# Refining a nanobody against a Streptomyces helix-turn-helix domain

The starting design was a 122-residue nanobody modelled against a Psq-type helix-turn-helix domain from Streptomyces. Every structure and outcome described here was predicted by computer, and none was measured.

Target sequence: MTTAALEEVRSWPGTVSIQKAASALGISRNQLSRLIRSGQSPVRTIEMGSHCRIVTASLARVLDGGEA

Starting nanobody: EVQLVESGGGLVQPGGSLRLSCAASGFTFIIVSMAWYRQAPGKGRELVAGIIRGRTTYYADSVKGRFTISRDNAKNTLYLQMNSLRPEDTAVYYCAARDLSVSVTDGGIPYWGQGTLVTVSS

Folding the sequences together gives this model.
Amino acid sequence: MTTAALEEVRSWPGTVSIQKAASALGISRNQLSRLIRSGQSPVRTIEMGSHCRIVTASLARVLDGGEA
Amino acid sequence: EVQLVESGGGLVQPGGSLRLSCAASGFTFIIVSMAWYRQAPGKGRELVAGIIRGRTTYYADSVKGRFTISRDNAKNTLYLQMNSLRPEDTAVYYCAARDLSVSVTDGGIPYWGQGTLVTVSS
């Protein structure tokens, strides 16, 4: 099932910030950051220097009911 | 109109178990993600567990291994199985849901239940 939320996420760049991904998941940035640091991230991440980015395709798959 | 109604709260001794339910109703909305939050007296509301599209689950570190979130799509009901309960789990537990028609960039959870009280005490 395609939704407005899913179509929007699919238009995003190949990676997005923790803040932008948290908004898509309906949780706060701090909550998503905590999940990532504890190994509980619902989406795949990539380390870029000192920053953590969210893989947009993984976020879209999860919002569509697939695997991260 | 979407409504979320929590039930299953109560008084339980430390080490005990409770199962919370959240009945979702509404004929025109599709729910993408659902979550449980809790708020202890004098504290802010915090995430407990979430489930995305009925498949991907995530847990606050403080409850991982003790709590299990699940969803029954046939009944439009979200569950939280709480085992090995501790006094610090005492809080009002809220069910939350995100509507698929809401833009992801605006964030937030548009629907909340009224809450169900869980008290863990001797």

Residues are numbered sequentially along each chain, without an antibody numbering scheme. The binder's CDR2 loop lay against target P42 and the stretch from V62 to E67. CDR3 placed V104 among target A5, E8, W12 and A24, while CDR1 touched target M1 and the framework reached target Q31, L35, S38 and Q40.

## Round 1

The first replacement was I to R at position 52 in CDR2, where isoleucine rested against target V62 and L63. Following this change, the binder was predicted to bind much more weakly, and the starting design was kept. No reliable pose emerged, probably because a long, charged side chain suited this nonpolar patch poorly.

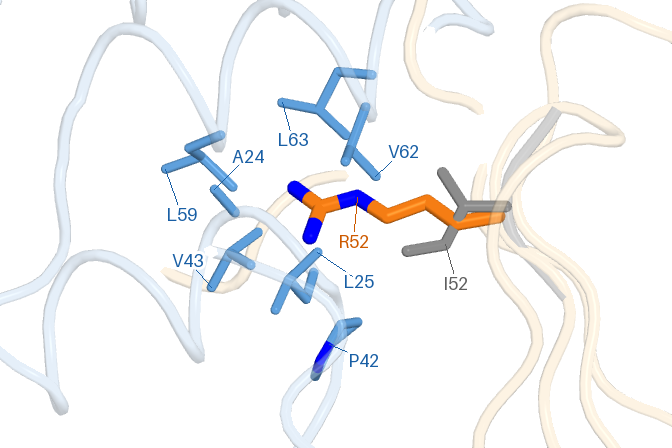
I to R at position 52 is overlaid on the earlier pose, with the old side chain gray, the new one orange and target residues including P42, V62 and L63 blue. Dashes in these pictures mark polar contacts in a single prediction; the text follows the consensus of the predictions, so the two can differ.

## Round 2

This round combined S to F at position 33 in CDR1 with S to T at 103 and G to A at 108 in CDR3. S33 grazed target L25, S103 hydrogen-bonded to target E8, and G108 had no steady contact. Put simply, the modelled binder stuck far less tightly, and the replacements were dropped. It could not be placed confidently. The phenylalanine may have crowded the interface, though its effect was not isolated.

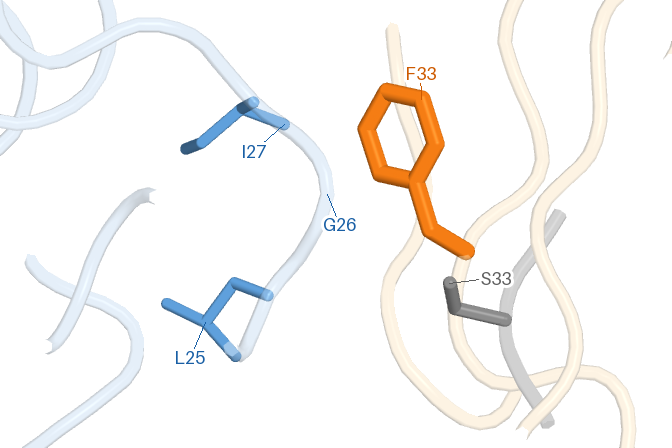
S to F at position 33 is shown beside target L25, G26 and I27.

## Round 3

Next came I to R at position 30, S to Y at 33 and V to Y at 102. I30 in CDR1 touched target M1, while S33 and V102 brushed target L25 and A5, respectively. Together, the replacements lowered predicted affinity and were set aside. With no dependable pose, the cause remained open.

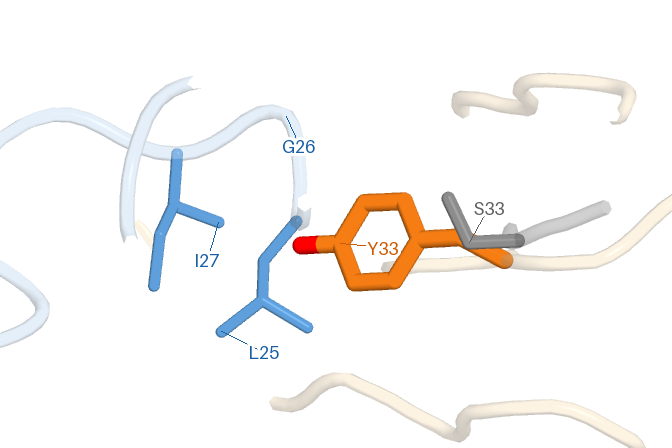
S to Y at position 33 appears with target L25, G26 and I27.

## Round 4

V to Y at position 102 was now paired with I to S at 30, changing the residues beside target A5 and M1. Following these replacements, the binder was expected to bind more weakly, so the start remained the best design so far. S30 lost the contact with target M1, and Y102 formed a backbone hydrogen bond with target A5. That bond and a few gains elsewhere apparently did not offset the lost packing.

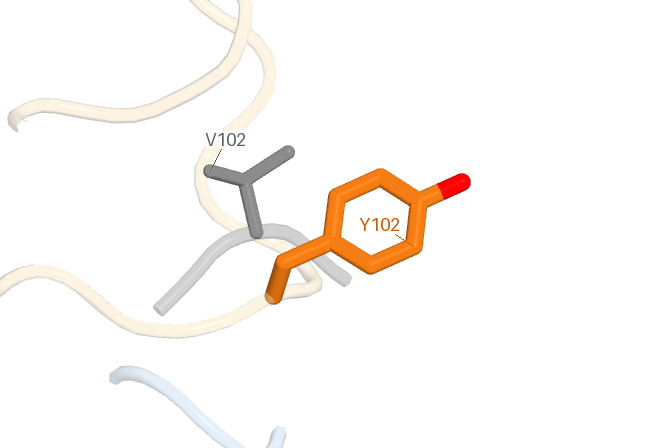
V to Y at position 102 is shown with no target residue near enough to draw.

## Round 5

CDR2 received I to L at position 52, R to W at 53 and R to K at 55. I52 touched target V62 and L63, R53 hydrogen-bonded to the target L63 backbone, and R55 formed a salt bridge with target E67. In short, the binder was predicted to hold on far less tightly, and the set was discarded. Its pose was uncertain, but tryptophan may have been unable to reproduce arginine's backbone bonding.

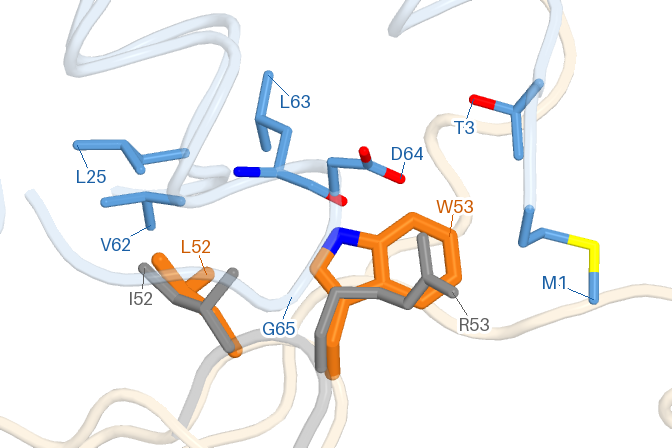
R to W at position 53 and I to L at 52 appear near target L25, V62, L63 and D64.

## Round 6

CDR3 received V to P at position 104 and G to Y at 107. V104 sat among target A5, E8, W12 and A24, whereas G107 had no stable partner. The pair raised predicted affinity, and this variant became the best design so far.

P104 kept those neighbours, added target V9 and made backbone hydrogen bonds with target S23 and A24. Y107 lay against target S23, G26 and I27. The pose shifted, taking binder I52 away from target V62 and L63 and giving CDR1 new contacts. Proline may have stiffened the loop while tyrosine added surface, but neither could be credited alone.

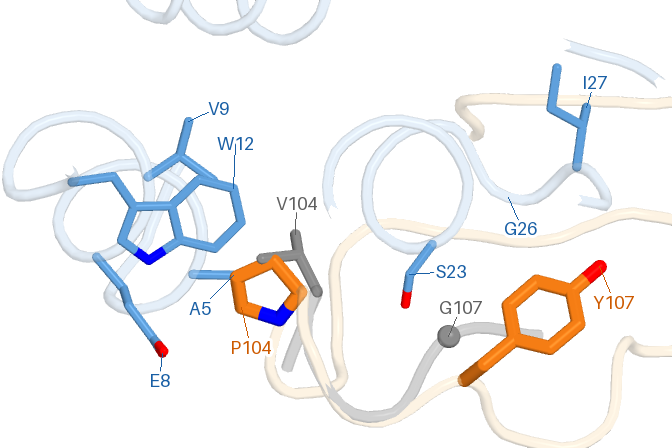
V to P at position 104 and G to Y at 107 are shown with target V9, W12, S23 and I27.

## Round 7

The replacements were Y to N at position 58 in CDR2, with R to T at 98 and L to M at 100 in CDR3. Y58 lay against target I27, Q31 and L35, R98 against target G26, and L100 against target A5 and L63. Following these changes, computed binding was much weaker, and none was kept. No trustworthy pose resulted, though losing tyrosine's broad ring was a plausible contributor.

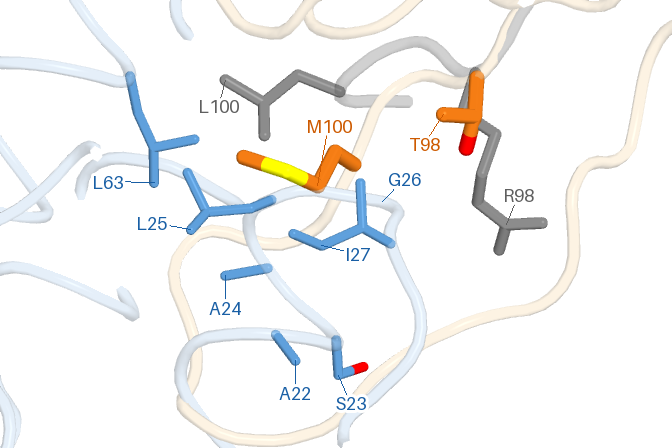
L to M at position 100 and R to T at 98 are overlaid on the earlier pose near target S23, G26 and L63.

## Round 8

This round tried Y to H at position 58, P to E at 104 and Y to H at 107. The old residues packed around target L35, W12 and G26, respectively. Put simply, the modelled binder stuck far less tightly, and the round 6 design stayed. The variant had no reliable placement. Glutamate may have been unwelcome in a largely nonpolar site beside the negatively charged target E8.

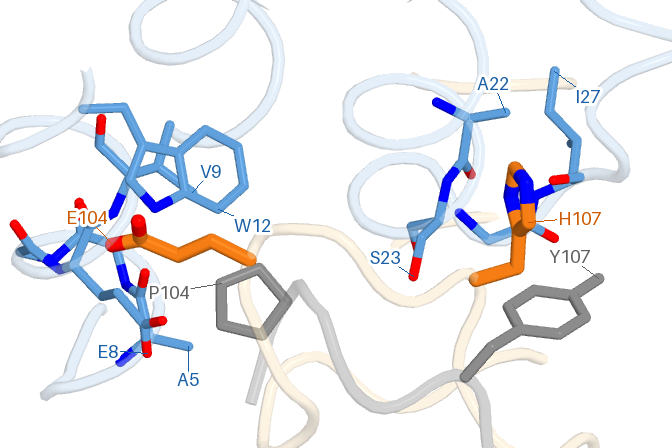
P to E at position 104 and Y to H at 107 are overlaid on the earlier pose near target E8, W12 and G26.

## Round 9

T to I at position 28 in CDR1 accompanied S to G at 33 and Y to F at 58. T28 grazed target M1, S33 hydrogen-bonded to the target G26 backbone, and Y58 covered target I27, Q31 and L35. The combination sharply lowered predicted affinity and was dropped. Neither I28 nor G33 held a steady contact, and F58 now met target L35 and P42. Removing the serine and tyrosine hydroxyls may have loosened the fit around target G26 and I27.

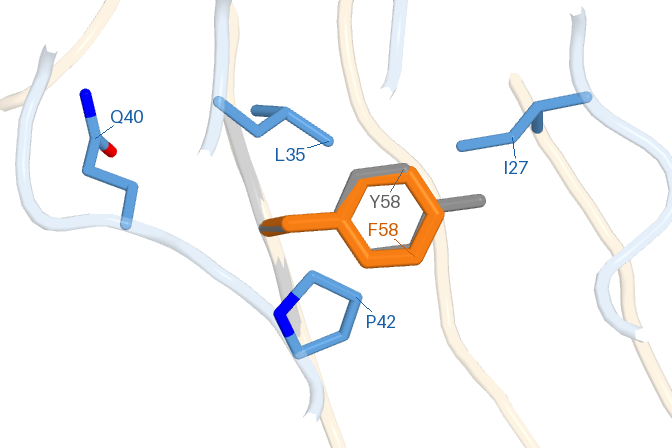
Y to F at position 58 appears near target I27, L35 and P42, with the old binder overlaid on the new pose.

## Round 10

CDR2 received R to H at position 53 and T to N at 56. R53 bonded to the target L63 backbone, and T56 rested on target L35 and P42. With these replacements, the binder was expected to bind much more weakly, and neither was kept. The pose was unresolved. Histidine may have been too short for the backbone bond, or asparagine too polar for its neighbours.

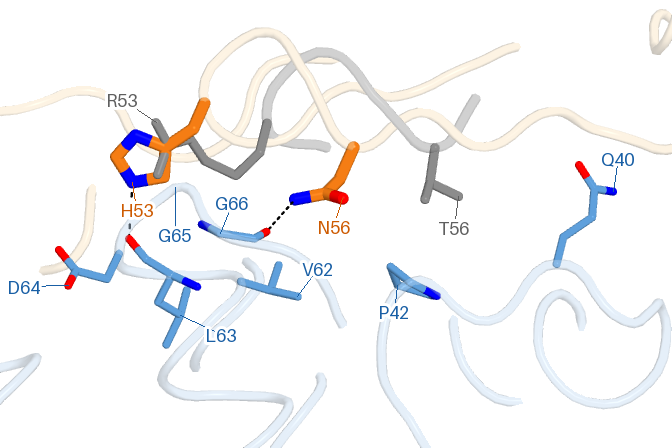
R to H at position 53 and T to N at 56 are shown near target P42, V62 and L63.

## Round 11

This round made F to S at position 29 and I to P at 30 in CDR1, plus I to F at 109 in CDR3. F29 touched target T3, I30 grazed target M1 and L63, and I109 had no steady contact. In short, the binder was predicted to stick more tightly, and all three were carried forward. S29 and P30 made no consistent contact, and F109 only brushed target G26, so the contacts did not explain the gain.

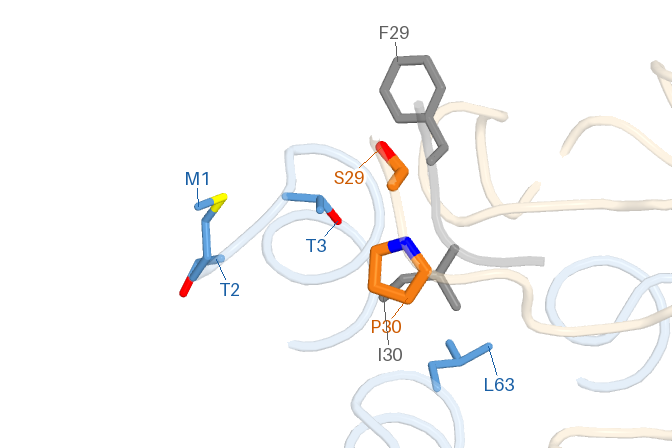
F to S at position 29 and I to P at 30 appear beside target M1, T3 and L63.

## Round 12

P to V at position 104 restored the starting residue where proline touched target A5, E8, V9, W12 and A24. This left predicted affinity about unchanged, and proline stayed. Valine kept all those neighbours except target V9, and its backbone bonded to target E8 and S23. Either compact, nonpolar residue seemed to fit.

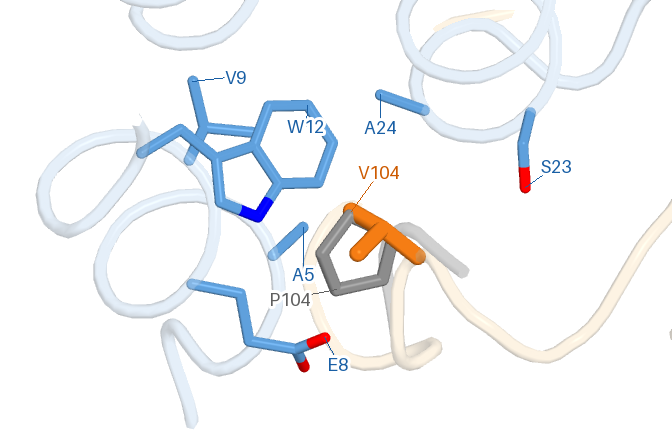
P to V at position 104 is shown among target A5, E8, V9, W12 and A24.

## Round 13

R to K at position 98 changed a residue that hydrogen-bonded to the target S23 backbone and touched target G26. Following this replacement, the modelled binder bound about as strongly as before, and arginine was retained. Lysine preserved both contacts, suggesting that another long, positively charged hydrogen-bond donor could do the job.

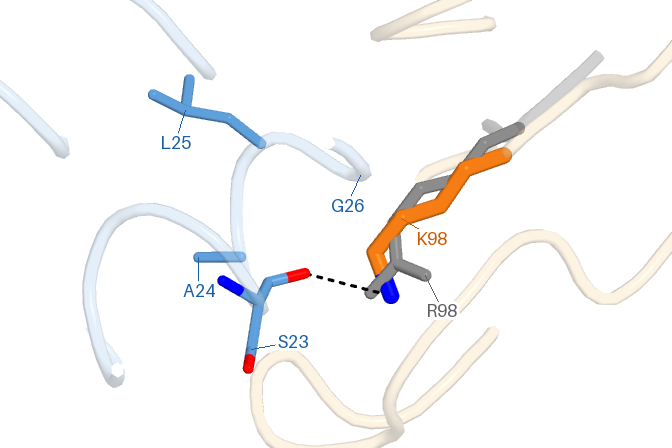
R to K at position 98 appears beside target S23, A24, L25 and G26.

## Round 14

F to M at position 109 altered a CDR3 residue that only skimmed target G26. Put simply, the binder was predicted to stick more tightly, making this the best design so far. Methionine also just skimmed target G26, and binder R98 stopped packing there. The flexible side chain may have helped the loop settle, but the contacts gave no clear explanation.

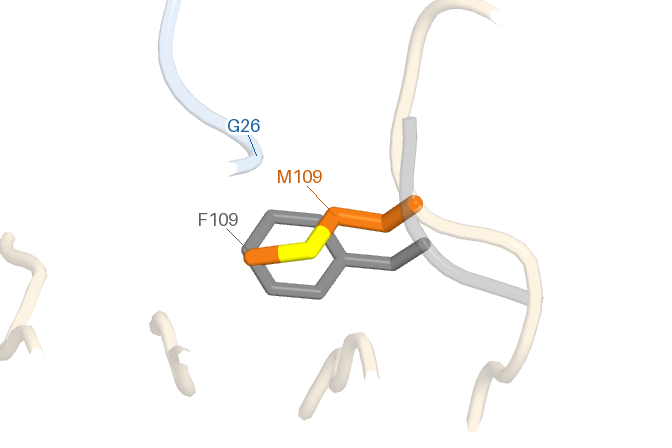
F to M at position 109 is shown with target G26.

## Round 15

The replacements were T to S at position 56, Y to F at 59 and R to F at 98. T56 touched target L35 and P42, Y59 in CDR2 had no steady partner, and R98 bonded to the target backbone at S23 and A24. The set greatly lowered computed affinity and was discarded. S56 kept only target P42, and F59 stayed out of contact. F98 lay against target A24, L25 and G26 without arginine's hydrogen bonds, a likely part of the cost.

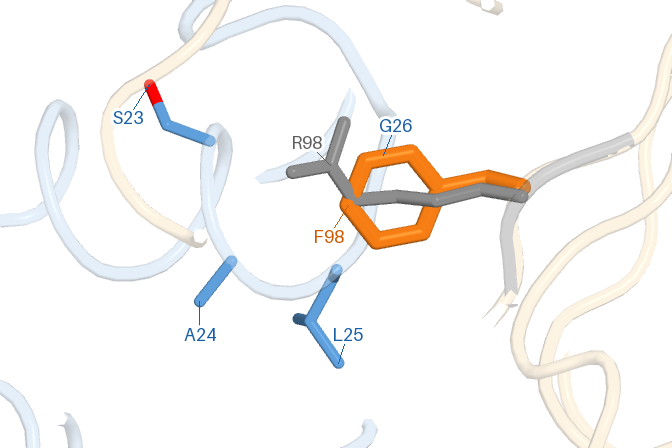
R to F at position 98 is shown near target S23, A24, L25 and G26.

## Round 16

T to F at position 56 was paired with Y to G at 107. T56 rested on target L35 and P42, while Y107 by now only grazed target Q19 and S23. After these changes, predicted binding was about as strong as before, and neither was adopted. F56 touched target P42, and G107 brushed target S23. The tyrosine seemed dispensable here, although the two effects could have cancelled.

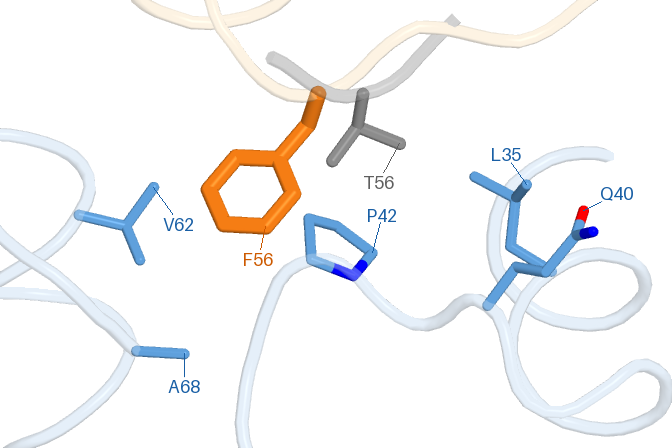
T to F at position 56 appears near target L35, Q40 and P42.

## Round 17

This round combined I to K at position 52, R to S at 98 and M to Q at 109. I52 sat against target I27 and P42, R98 bonded to target S23 and A24, and M109 skimmed target G26. In plain terms, the modelled binder held on far less tightly, and the set was dropped. No dependable pose emerged. As in round 1, a charge at position 52 was a likely problem, and serine probably lacked arginine's reach.

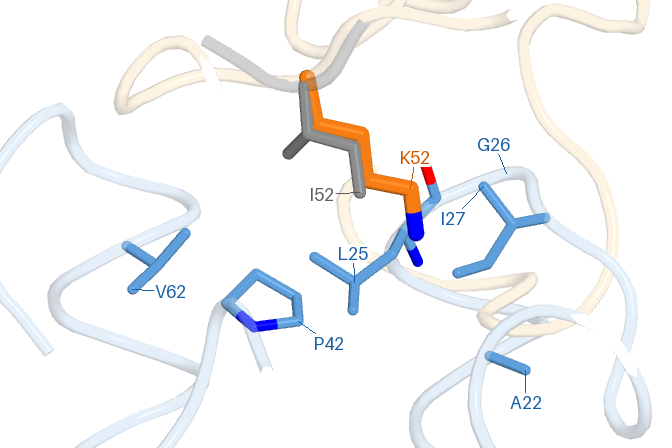
I to K at position 52 is overlaid on the earlier pose near target L25, I27 and P42.

## Round 18

R to V at position 53 accompanied P to Y at 104. R53 bonded to the target backbone at V62 and L63, and P104 nestled beside target W12, bonding to target S23 and A24. The pair sharply lowered predicted affinity and was not kept. V53 merely touched target V62, while Y104 packed against target A5, V9, W12 and A24. Both positions lost their hydrogen bonds, which packing apparently could not replace.

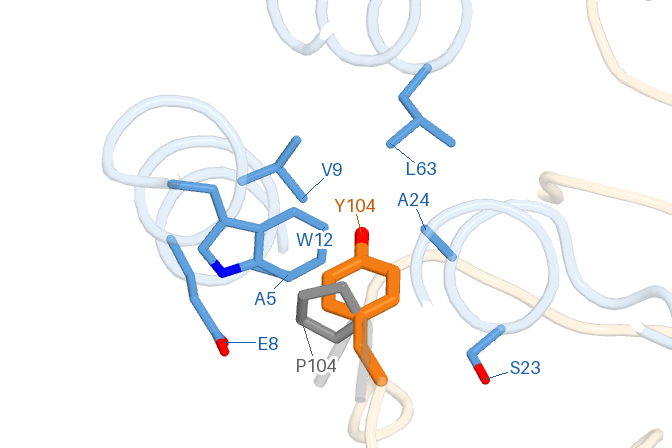
P to Y at position 104 is shown among target A5, V9, W12 and A24.

## Round 19

S to L at position 33 came with S to R at 103. S33 hydrogen-bonded to the target L25 backbone, and S103 grazed target E8. Following these replacements, the binder was expected to bind about as strongly as before, so the best design so far stood. L33 packed against target G26 and I27, and R103 formed a salt bridge with target E8. These gains may have been offset by lost hydrogen bonds from binder positions 33 and 98.

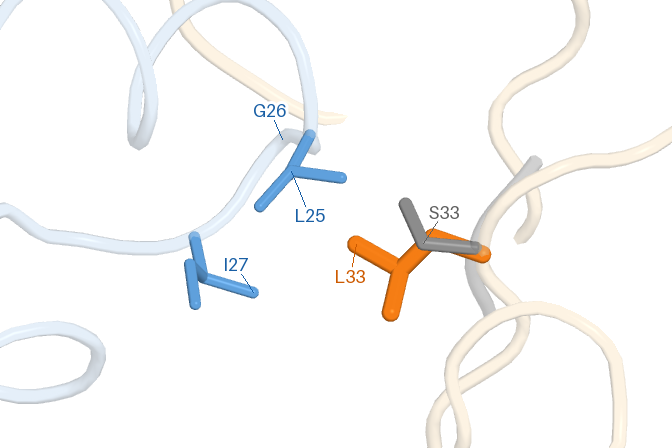
S to L at position 33 appears beside target L25, G26 and I27.

## The resulting design

The best design overall came from round 14 and was predicted to bind far better than the start. It carried F to S at position 29, I to P at 30, V to P at 104, G to Y at 107 and I to M at 109.

Final sequence: EVQLVESGGGLVQPGGSLRLSCAASGFTSPIVSMAWYRQAPGKGRELVAGIIRGRTTYYADSVKGRFTISRDNAKNTLYLQMNSLRPEDTAVYYCAARDLSVSPTDYGMPYWGQGTLVTVSS

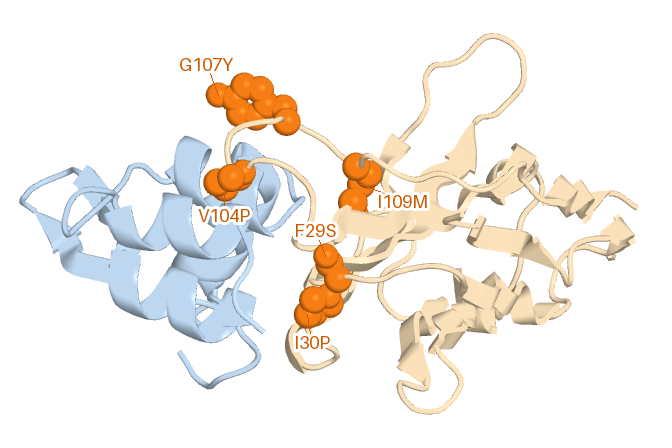
The final complex shows the target in pale blue and the binder in pale orange, with side chains that differ from the start as orange spheres.

## What this target wants from a binder

The predictions favored nonpolar packing in two main places. A compact proline or valine at binder position 104 fitted beside target A5, W12 and A24, with binder L100 adding contacts to target T3, L6 and L63. In CDR2, I52, T56 and Y58 covered target I27, L35 and P42.

They also favored long hydrogen-bond donors that reached the target backbone: arginine at binder position 53 for target V62 and L63, and arginine or lysine at 98 for target S23. At the interface edge, methionine was preferred to phenylalanine at binder position 109, for no obvious reason.

The clearest thing to avoid was a positive charge at binder position 52. Aromatic residues or glycine at 33, glutamate or tyrosine at 104, and the loss of R53, Y58 or the basic residue at 98 also accompanied weaker predicted binding. Those changes were tested only in combinations, so their individual costs remained uncertain.